# An antibody Fv against a bacterial superoxide dismutase

The binder covered a mostly helical surface, bordered by loops, on a superoxide dismutase from Pseudomonadota. None of these antibodies was made or assayed: structures and outcomes alike were computed.

Target sequence: MRILCLDIPAPGASLEKYAPHLNAEALHAWGLYKSGFIRDIYFRQDRPGVAIFLECDSVDEAMSVMAEFPLAKAGLLSFECIPLGSFINWENLFAAEFKNKE

Starting Fv: VH: QVQLLESGGKLVKPGGSLRLSCAASGFKFRVTPMIWIRQAPGKGLEWISYISALGVLQIYADSLMGRFTISRDNAKNSLYLQMNSLRTEDTAVYYCARLLLIRQEGNPNAFAIDHWGQGTLVTVSS VL: DIVMTQSPLSLPVTPGEPASISCRSSQSLVGFNGNNMLEWYLQKPGQSPQLLIYLASKRFSGVPDRFSGSGSGTDFTLKISRVEAEDAGVYYCMQDELGRFTFGGGTKVEIK

Predicted structure:
Amino acid sequence: MRILCLDIPAPGASLEKYAPHLNAEALHAWGLYKSGFIRDIYFRQDRPGVAIFLECDSVDEAMSVMAEFPLAKAGLLSFECIPLGSFINWENLFAAEFKNKE
Amino acid sequence: QVQLLESGGKLVKPGGSLRLSCAASGFKFRVTPMIWIRQAPGKGLEWISYISALGVLQIYADSLMGRFTISRDNAKNSLYLQMNSLRTEDTAVYYCARLLLIRQEGNPNAFAIDHWGQGTLVTVSS
Amino acid sequence: DIVMTQSPLSLPVTPGEPASISCRSSQSLVGFNGNNMLEWYLQKPGQSPQLLIYLASKRFSGVPDRFSGSGSGTDFTLKISRVEAEDAGVYYCMQDELGRFTFGGGTKVEIK
């Protein structure tokens, strides 16, 4: 399933506190990207942070794998993991009601 | 039910090599961090090595001086420890263990070692 | 490497009496979020170790409430309020420094 993970900085965390960990963080993210566990990763543009799209079997798996990141192990952030499904309302475009209004 | 079963421990001469295996079942092995820990006869516990979920990162105790390699085969649910240049002080029971992210209501999340195998004995002697 | 020092090395206890085990680290074990990255394990005779306490003071599921952990920074204590015969074994503290682990030397609890 697709899972969206958003970082939650600990109170008082800052880019200064992140700095010693950023190389290890990037290397860990690269390894997960090569494995296919991370499908896409983006910097947020509304605030400092990341949006990470995973492909795995459950939220429990996502939480466990994401907790191994250096920033998470240091207690500087955690992740909110949101399961995503298909936009099932696309099926409405194939309902007889929509076809008949053409 | 979580199970971890080590194998491959035997008598080896100094300077020799040995590969330990750990068969895992009852949990999603691929996404679980794993560790090796040893215990010399009559002695305490000594951490050896860590391997992350998906095998992204490996960490070793400095005392090993690059002689051991941790690896995992997620298709076979198996953890390995390759031991080279063995010394008499490497004589120990070797345990594999898993790190569980503990998520108990009202507590912060944290990794801990919630399950250990039964161990396999490695003896290094002339 | 962080060094973990336990005391005493051996602790004979009469059943029903309290027991106290000390663990000291060479460096602070406090993470940025205030959590102490310290765990306690019990190895009963002839068995593999088992988890008792994580985050210095949190009991793992199924651990009896006679076990309690306390301390912060560099000084930590495991207490057993009333020792039972099944509590005999070697107790280890362990620290986790970003996936690098160190055990204390162990404390052998013997039931008289």

Numbering runs sequentially along each chain, without an antibody scheme. Binder residues are marked heavy or light; all others belong to the target.

## Around target E68 and K73

The first design changed heavy Y to E at position 50, heavy A to S at 53 and light F to L at 32. Heavy Y50 had hydrogen-bonded to E68 and K73, heavy A53 had made a backbone hydrogen bond to E68, and light F32 had covered A10, G12, A13, K17, G75 and L76. Predicted recognition matched that of the starting Fv, which was kept. Heavy E50 paired with K73 and heavy S53 added a bond to E68, perhaps offsetting light L32's retreat to L76 alone.

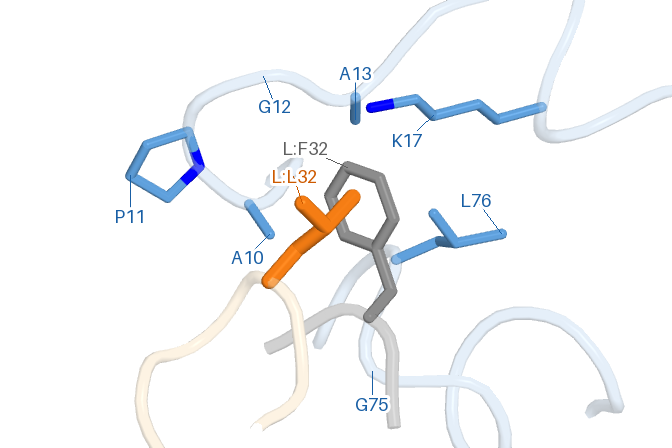
Light F to L at 32 near A10, K17 and L76, with old side chain gray, new orange and target residues blue. These views use one predicted model apiece and draw its polar contacts as dashes; the discussion ignores those that don't recur across predictions.

Light L98 lay against K73 and A74, while light G99 grazed K73. Grafting in light L to M at 98 and G to N at 99 improved the predicted grip, and both were carried forward. Light M98 also reached P70, light N99 hydrogen-bonded to K73 as heavy Y50 released it, and salt bridges joined light D96 to K73 and heavy R30 to E61. Surrounding the lysine with polar partners probably helped.

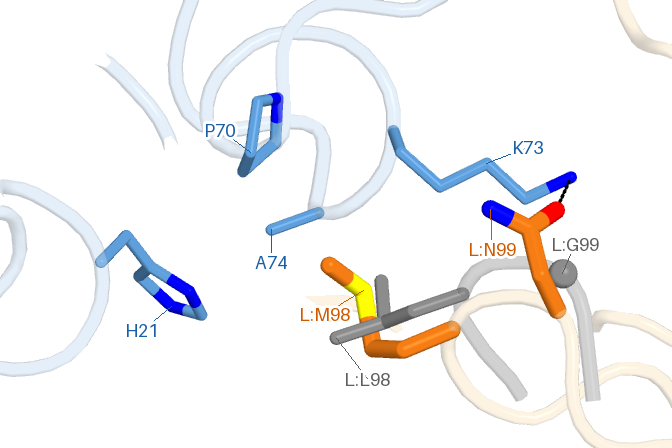
Light L to M at 98 and G to N at 99, near P70, K73 and A74.

## The helix face from target E61 to E68

Heavy V31 touched F37, E61 and V65, and heavy F111 rested on A67 and E68. Under heavy V to P at 31 and F to N at 111, the modelled interface became weaker than in the best design so far. The proline kept only E61 and the asparagine left the helix, suggesting a cost in nonpolar coverage.

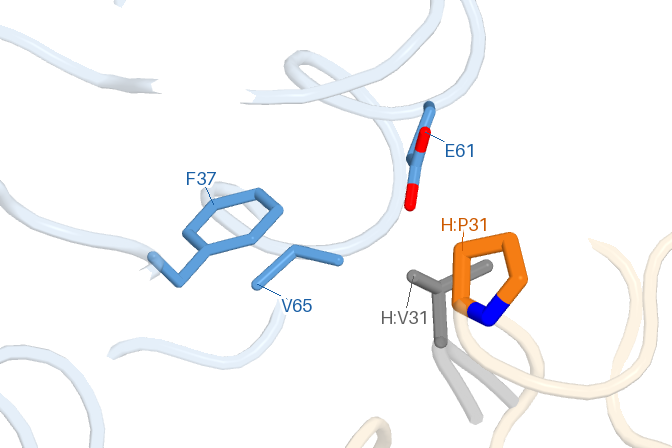
Heavy V to P at 31, near F37, E61 and V65.

Another design changed that same heavy F to Y at 111, and light M to Q at 37, where methionine had skimmed K73. It was predicted to bind worse. The glutamine made no lasting contact and the tyrosine only brushed the helix, perhaps because its hydroxyl fitted poorly.

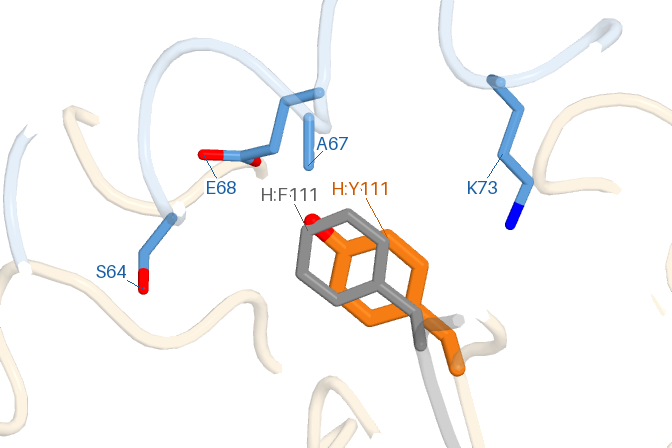
Heavy F to Y at 111, near S64, A67, E68 and K73.

## The target's loops and acidic patch

Light F to L at 32 was next paired with light N to S at 33. The ring had spanned the loop around A10 and made a backbone bond to A74; the asparagine had touched G75. Predicted affinity fell steeply. Light L32 packed only on L76, while light S33 still met G75. Since the leucine had been tolerated earlier, suspicion fell on the serine or the combination.

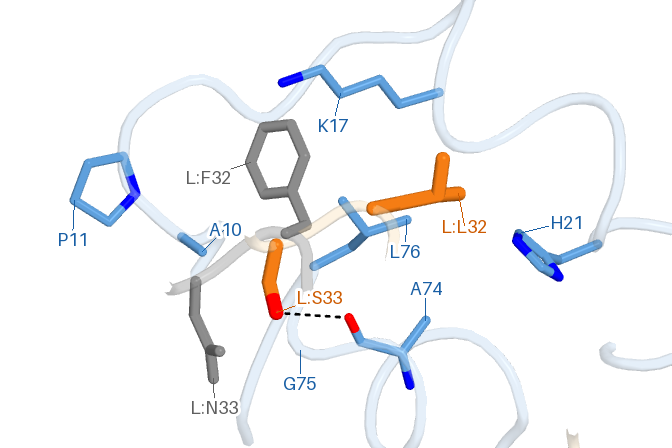
Light F to L at 32 and N to S at 33, near A10, G75 and L76.

Heavy R30 lay on F37 and paired with E61, and heavy Y50 bonded to E68. When heavy R to K at 30 and Y to R at 50 were introduced, computed binding declined sharply. Heavy K30 found no stable partner, heavy R50 approached K73, and light M98 lost its packing. Repulsion between the positive charges plausibly contributed.

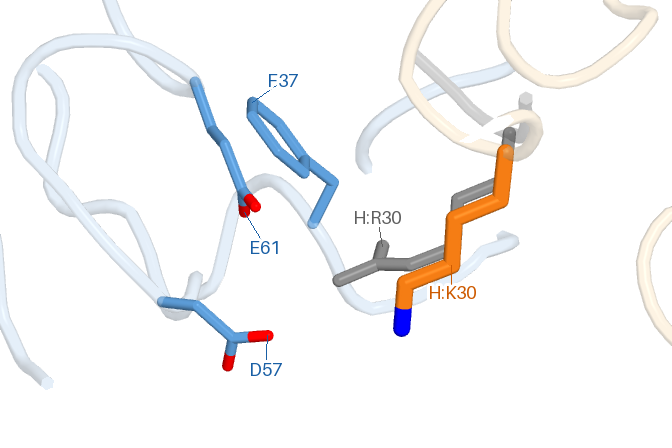
Heavy R to K at 30, near F37, D57 and E61.

Heavy A to M at 53, whose backbone bonded to E68, came with heavy N to Y at 109, which had grazed M63. Predicted recognition was far poorer. The methionine added packing on V65 and E68, and the tyrosine reached A67, A72, S78 and F79. However, heavy F111 lost E68 and light F32 its bond to A74, so the added bulk may have unseated neighboring loops.

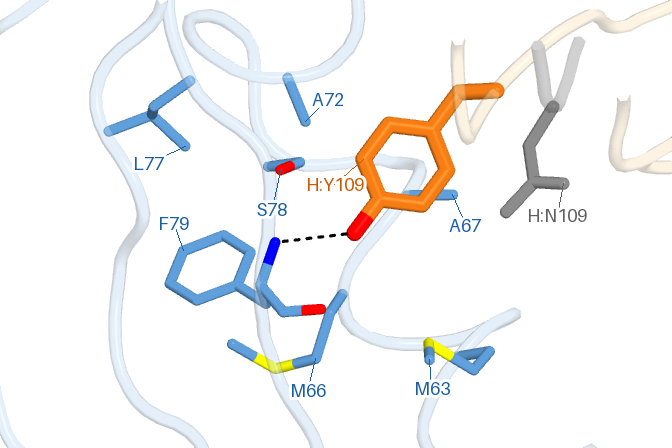
Heavy N to Y at 109, near A67, A72, S78 and F79.

The next design changed heavy V to I at 31, S to N at 52 and L to V at 101. These had respectively covered F37, E61 and V65, brushed E68, and touched M63 and A67. Grafting them on greatly loosened the modelled grip. Heavy I31 lost F37, heavy N52 made only glancing contacts, and heavy V101 traded M63 for S64. Heavy Y50 and heavy F111 both released E68, suggesting a disturbed fit along the helix.

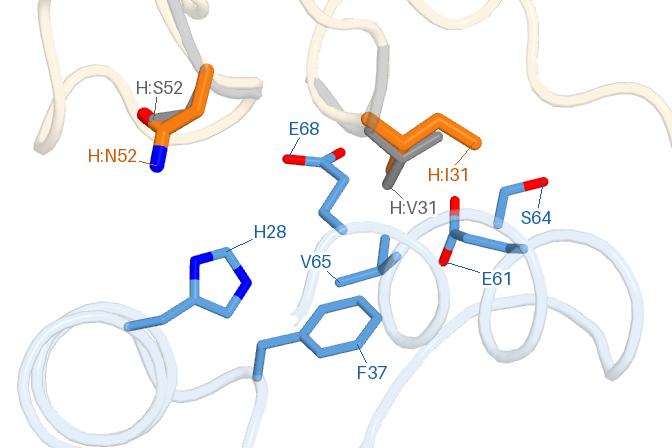
Heavy V to I at 31 and S to N at 52, near F37, V65 and E68.

Light F to L at 32 returned with light N to T at 33, again replacing the ring by A10 and the asparagine on G75. The predicted interface became much weaker. Leucine kept only L76, and threonine, like serine, still touched G75. Asparagine may support the loop's shape, though the contacts did not show why it would matter.

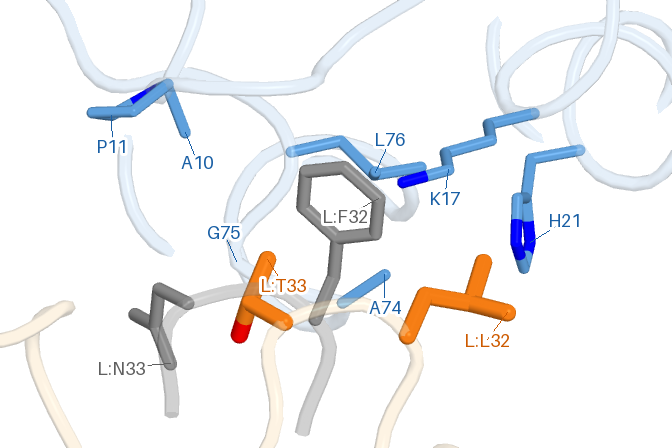
Light F to L at 32 and N to T at 33, near A10, G75 and L76.

A variant with heavy R to H at 30 and Y to W at 50, replacing partners of E61 and E68, was expected to bind worse. Each new ring merely grazed its glutamate, so the lost salt bridge and hydrogen bond were likely causes.

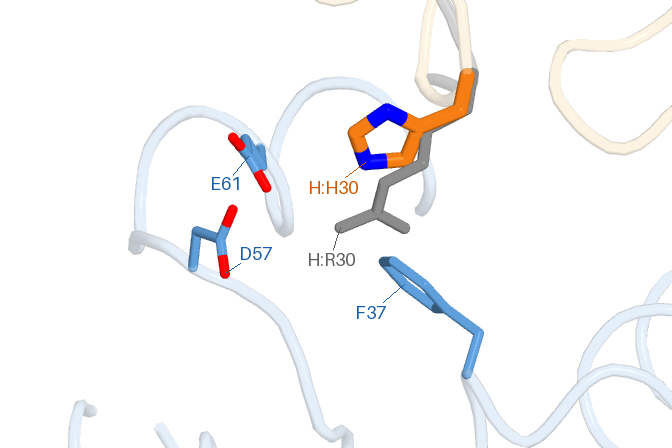
Heavy R to H at 30, near F37, D57 and E61.

For heavy R to Y at 30 with A to K at 53, again at sites facing E61 and E68, predicted affinity dropped steeply. The complex could not be modelled reliably, leaving no contacts to explain the result.

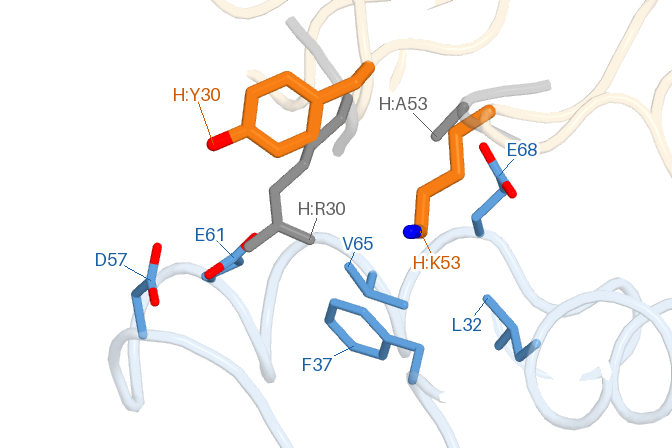
Heavy R to Y at 30 and A to K at 53, near F37, E61 and E68.

Heavy V31 covered F37, E61 and V65, heavy R103 paired with D60 and touched M63, and light F32 spanned the loop around A10. With heavy V to A at 31, heavy R to L at 103 and light F to V at 32, computed binding held steady, and none was kept. The D60 salt bridge vanished and light V32 touched only L76, but heavy A31 gained a backbone bond to S64, possibly compensating.

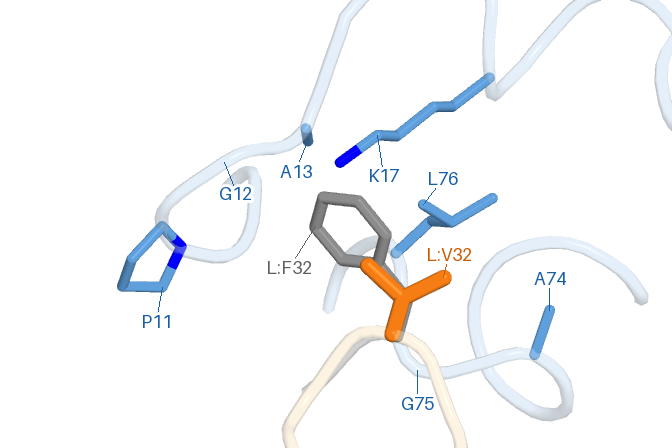
Light F to V at 32, near G12, K17 and L76.

Heavy V to A at 31 was then combined with heavy A to S at 53, the sites over V65 and E68. Predicted recognition improved, and this became the best design so far. Heavy A31 again bonded to S64, and heavy S53 added a bond to E68 while heavy Y50 lost its own. Small side chains probably let these loops settle against the helix; earlier, accompanying mutations may have masked their benefit.

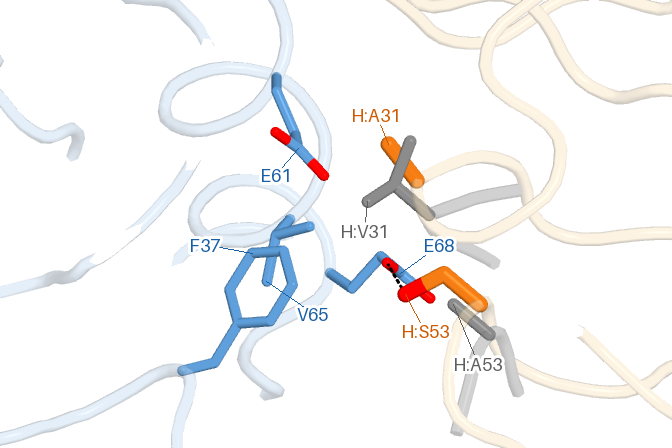
Heavy V to A at 31 and A to S at 53, near E61, V65 and E68.

## Around target L32 and neighboring surfaces

Heavy V56 touched G31, while heavy L57 had no regular partner. Grafting in heavy V to I at 56 and L to V at 57 left the predicted grip unchanged, and neither was kept. Isoleucine reached L32 and valine brushed H28, apparently too little to matter.

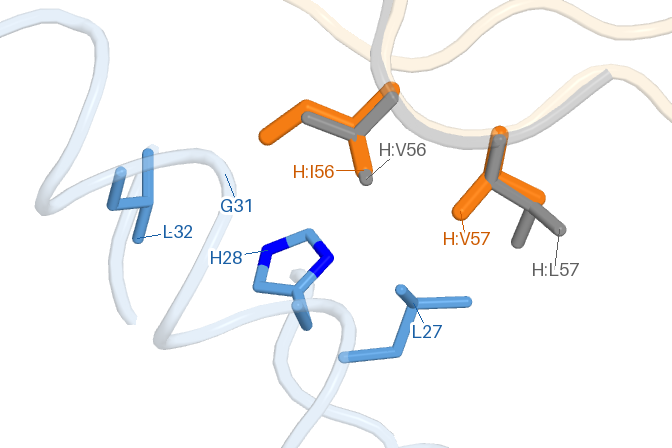
Heavy V to I at 56 and L to V at 57, near H28, G31 and L32.

Under the same heavy V to I at 56, now with heavy I to M at the noncontacting position 102, the modelled interface was neither stronger nor weaker, and the pair was dropped. Heavy I56 covered H28, G31 and L32, but methionine stayed off the target and heavy L101 lost S64, perhaps cancelling any gain.

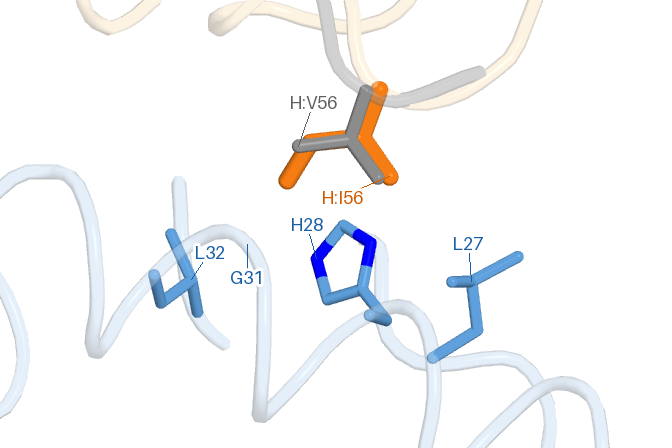
Heavy V to I at 56, near H28, G31 and L32.

Heavy V to I at 56 was also tried with heavy L to H at 54, which had touched L32, and light G to L at 31, previously without stable contact. This variant was predicted to bind better, and all three were carried forward. Heavy H54 spanned L32, F37 and V65, light L31 covered A74 and G75, and light N33 gained a backbone bond to G75. Because heavy I56 had brought no gain in its earlier pairings, the other mutations probably mattered more.

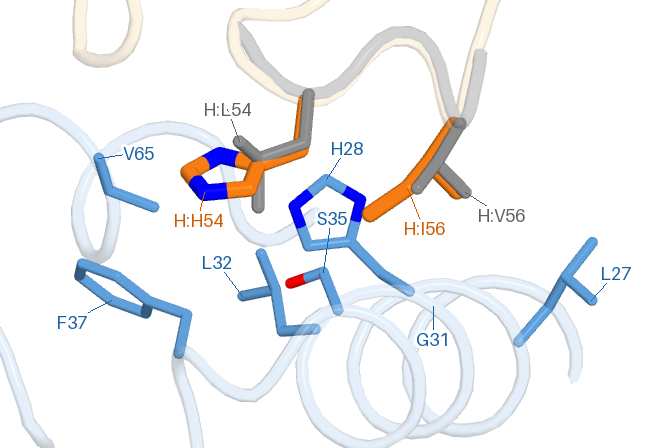
Heavy L to H at 54 and V to I at 56, near H28, L32, F37 and V65.

Heavy H to F at 54 replaced that new ring, alongside light M to Y at 98, which had covered P70, K73 and A74. Predicted affinity stayed about the same, so neither was adopted. Heavy F54 added S35, but light Y98 kept only A74 and light D96 lost its salt bridge to K73, suggesting a trade.

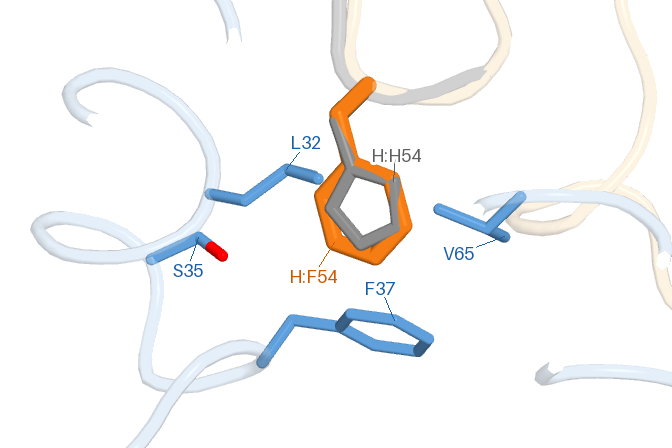
Heavy H to F at 54, near L32, S35, F37 and V65.

When heavy L to Y at 101, over M63, S64 and A67, was introduced with light F to L at 32, beside A10, computed binding held steady and neither was retained. Tyrosine kept the same partners, and leucine all but A10, although light N33 lost its backbone bond. The largely preserved packing probably explained the tie.

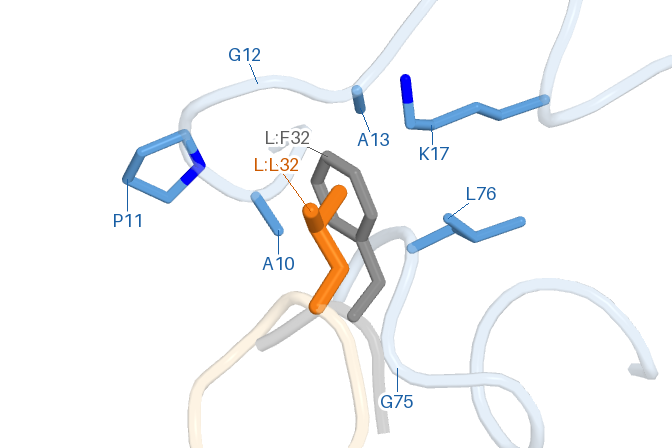
Light F to L at 32, near A10, G12, K17 and L76.

## What the target wants from a binder

The best design overall carried heavy A31, S53, H54 and I56 with light L31, M98 and N99. Its interface was modelled confidently, and it was predicted to bind far better than the starting Fv.

Final Fv: VH: QVQLLESGGKLVKPGGSLRLSCAASGFKFRATPMIWIRQAPGKGLEWISYISSHGILQIYADSLMGRFTISRDNAKNSLYLQMNSLRTEDTAVYYCARLLLIRQEGNPNAFAIDHWGQGTLVTVSS VL: DIVMTQSPLSLPVTPGEPASISCRSSQSLVLFNGNNMLEWYLQKPGQSPQLLIYLASKRFSGVPDRFSGSGSGTDFTLKISRVEAEDAGVYYCMQDEMNRFTFGGGTKVEIK

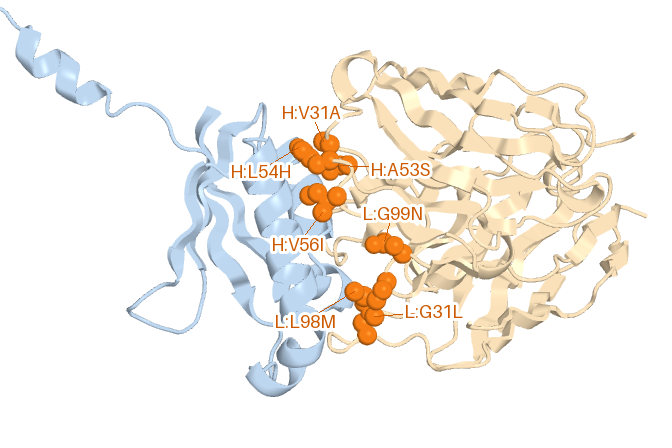
The final complex, with target pale blue, binder pale orange and changed side chains as orange spheres.

The predictions favored positive charge at heavy K28 and R30, facing D57 and E61, and polar partners for K73 at light D96 and N99. They favored small residues at heavy 31 and 53, hydrogen-bonded to S64 and E68, and phenylalanine at heavy 111 over A67. A ring at heavy 54 suited the nonpolar patch of L32, F37 and V65, while light L31 and M98 covered A74, with light N33 beside G75. Light 32 and heavy 56 tolerated some variation among nonpolar side chains.

The predictions argued against long side chains at heavy 53, positive charge at heavy 50 near K73, and replacing heavy R30, heavy F111 or light N33. Because mutations always came in groups, each of these preferences remained an inference.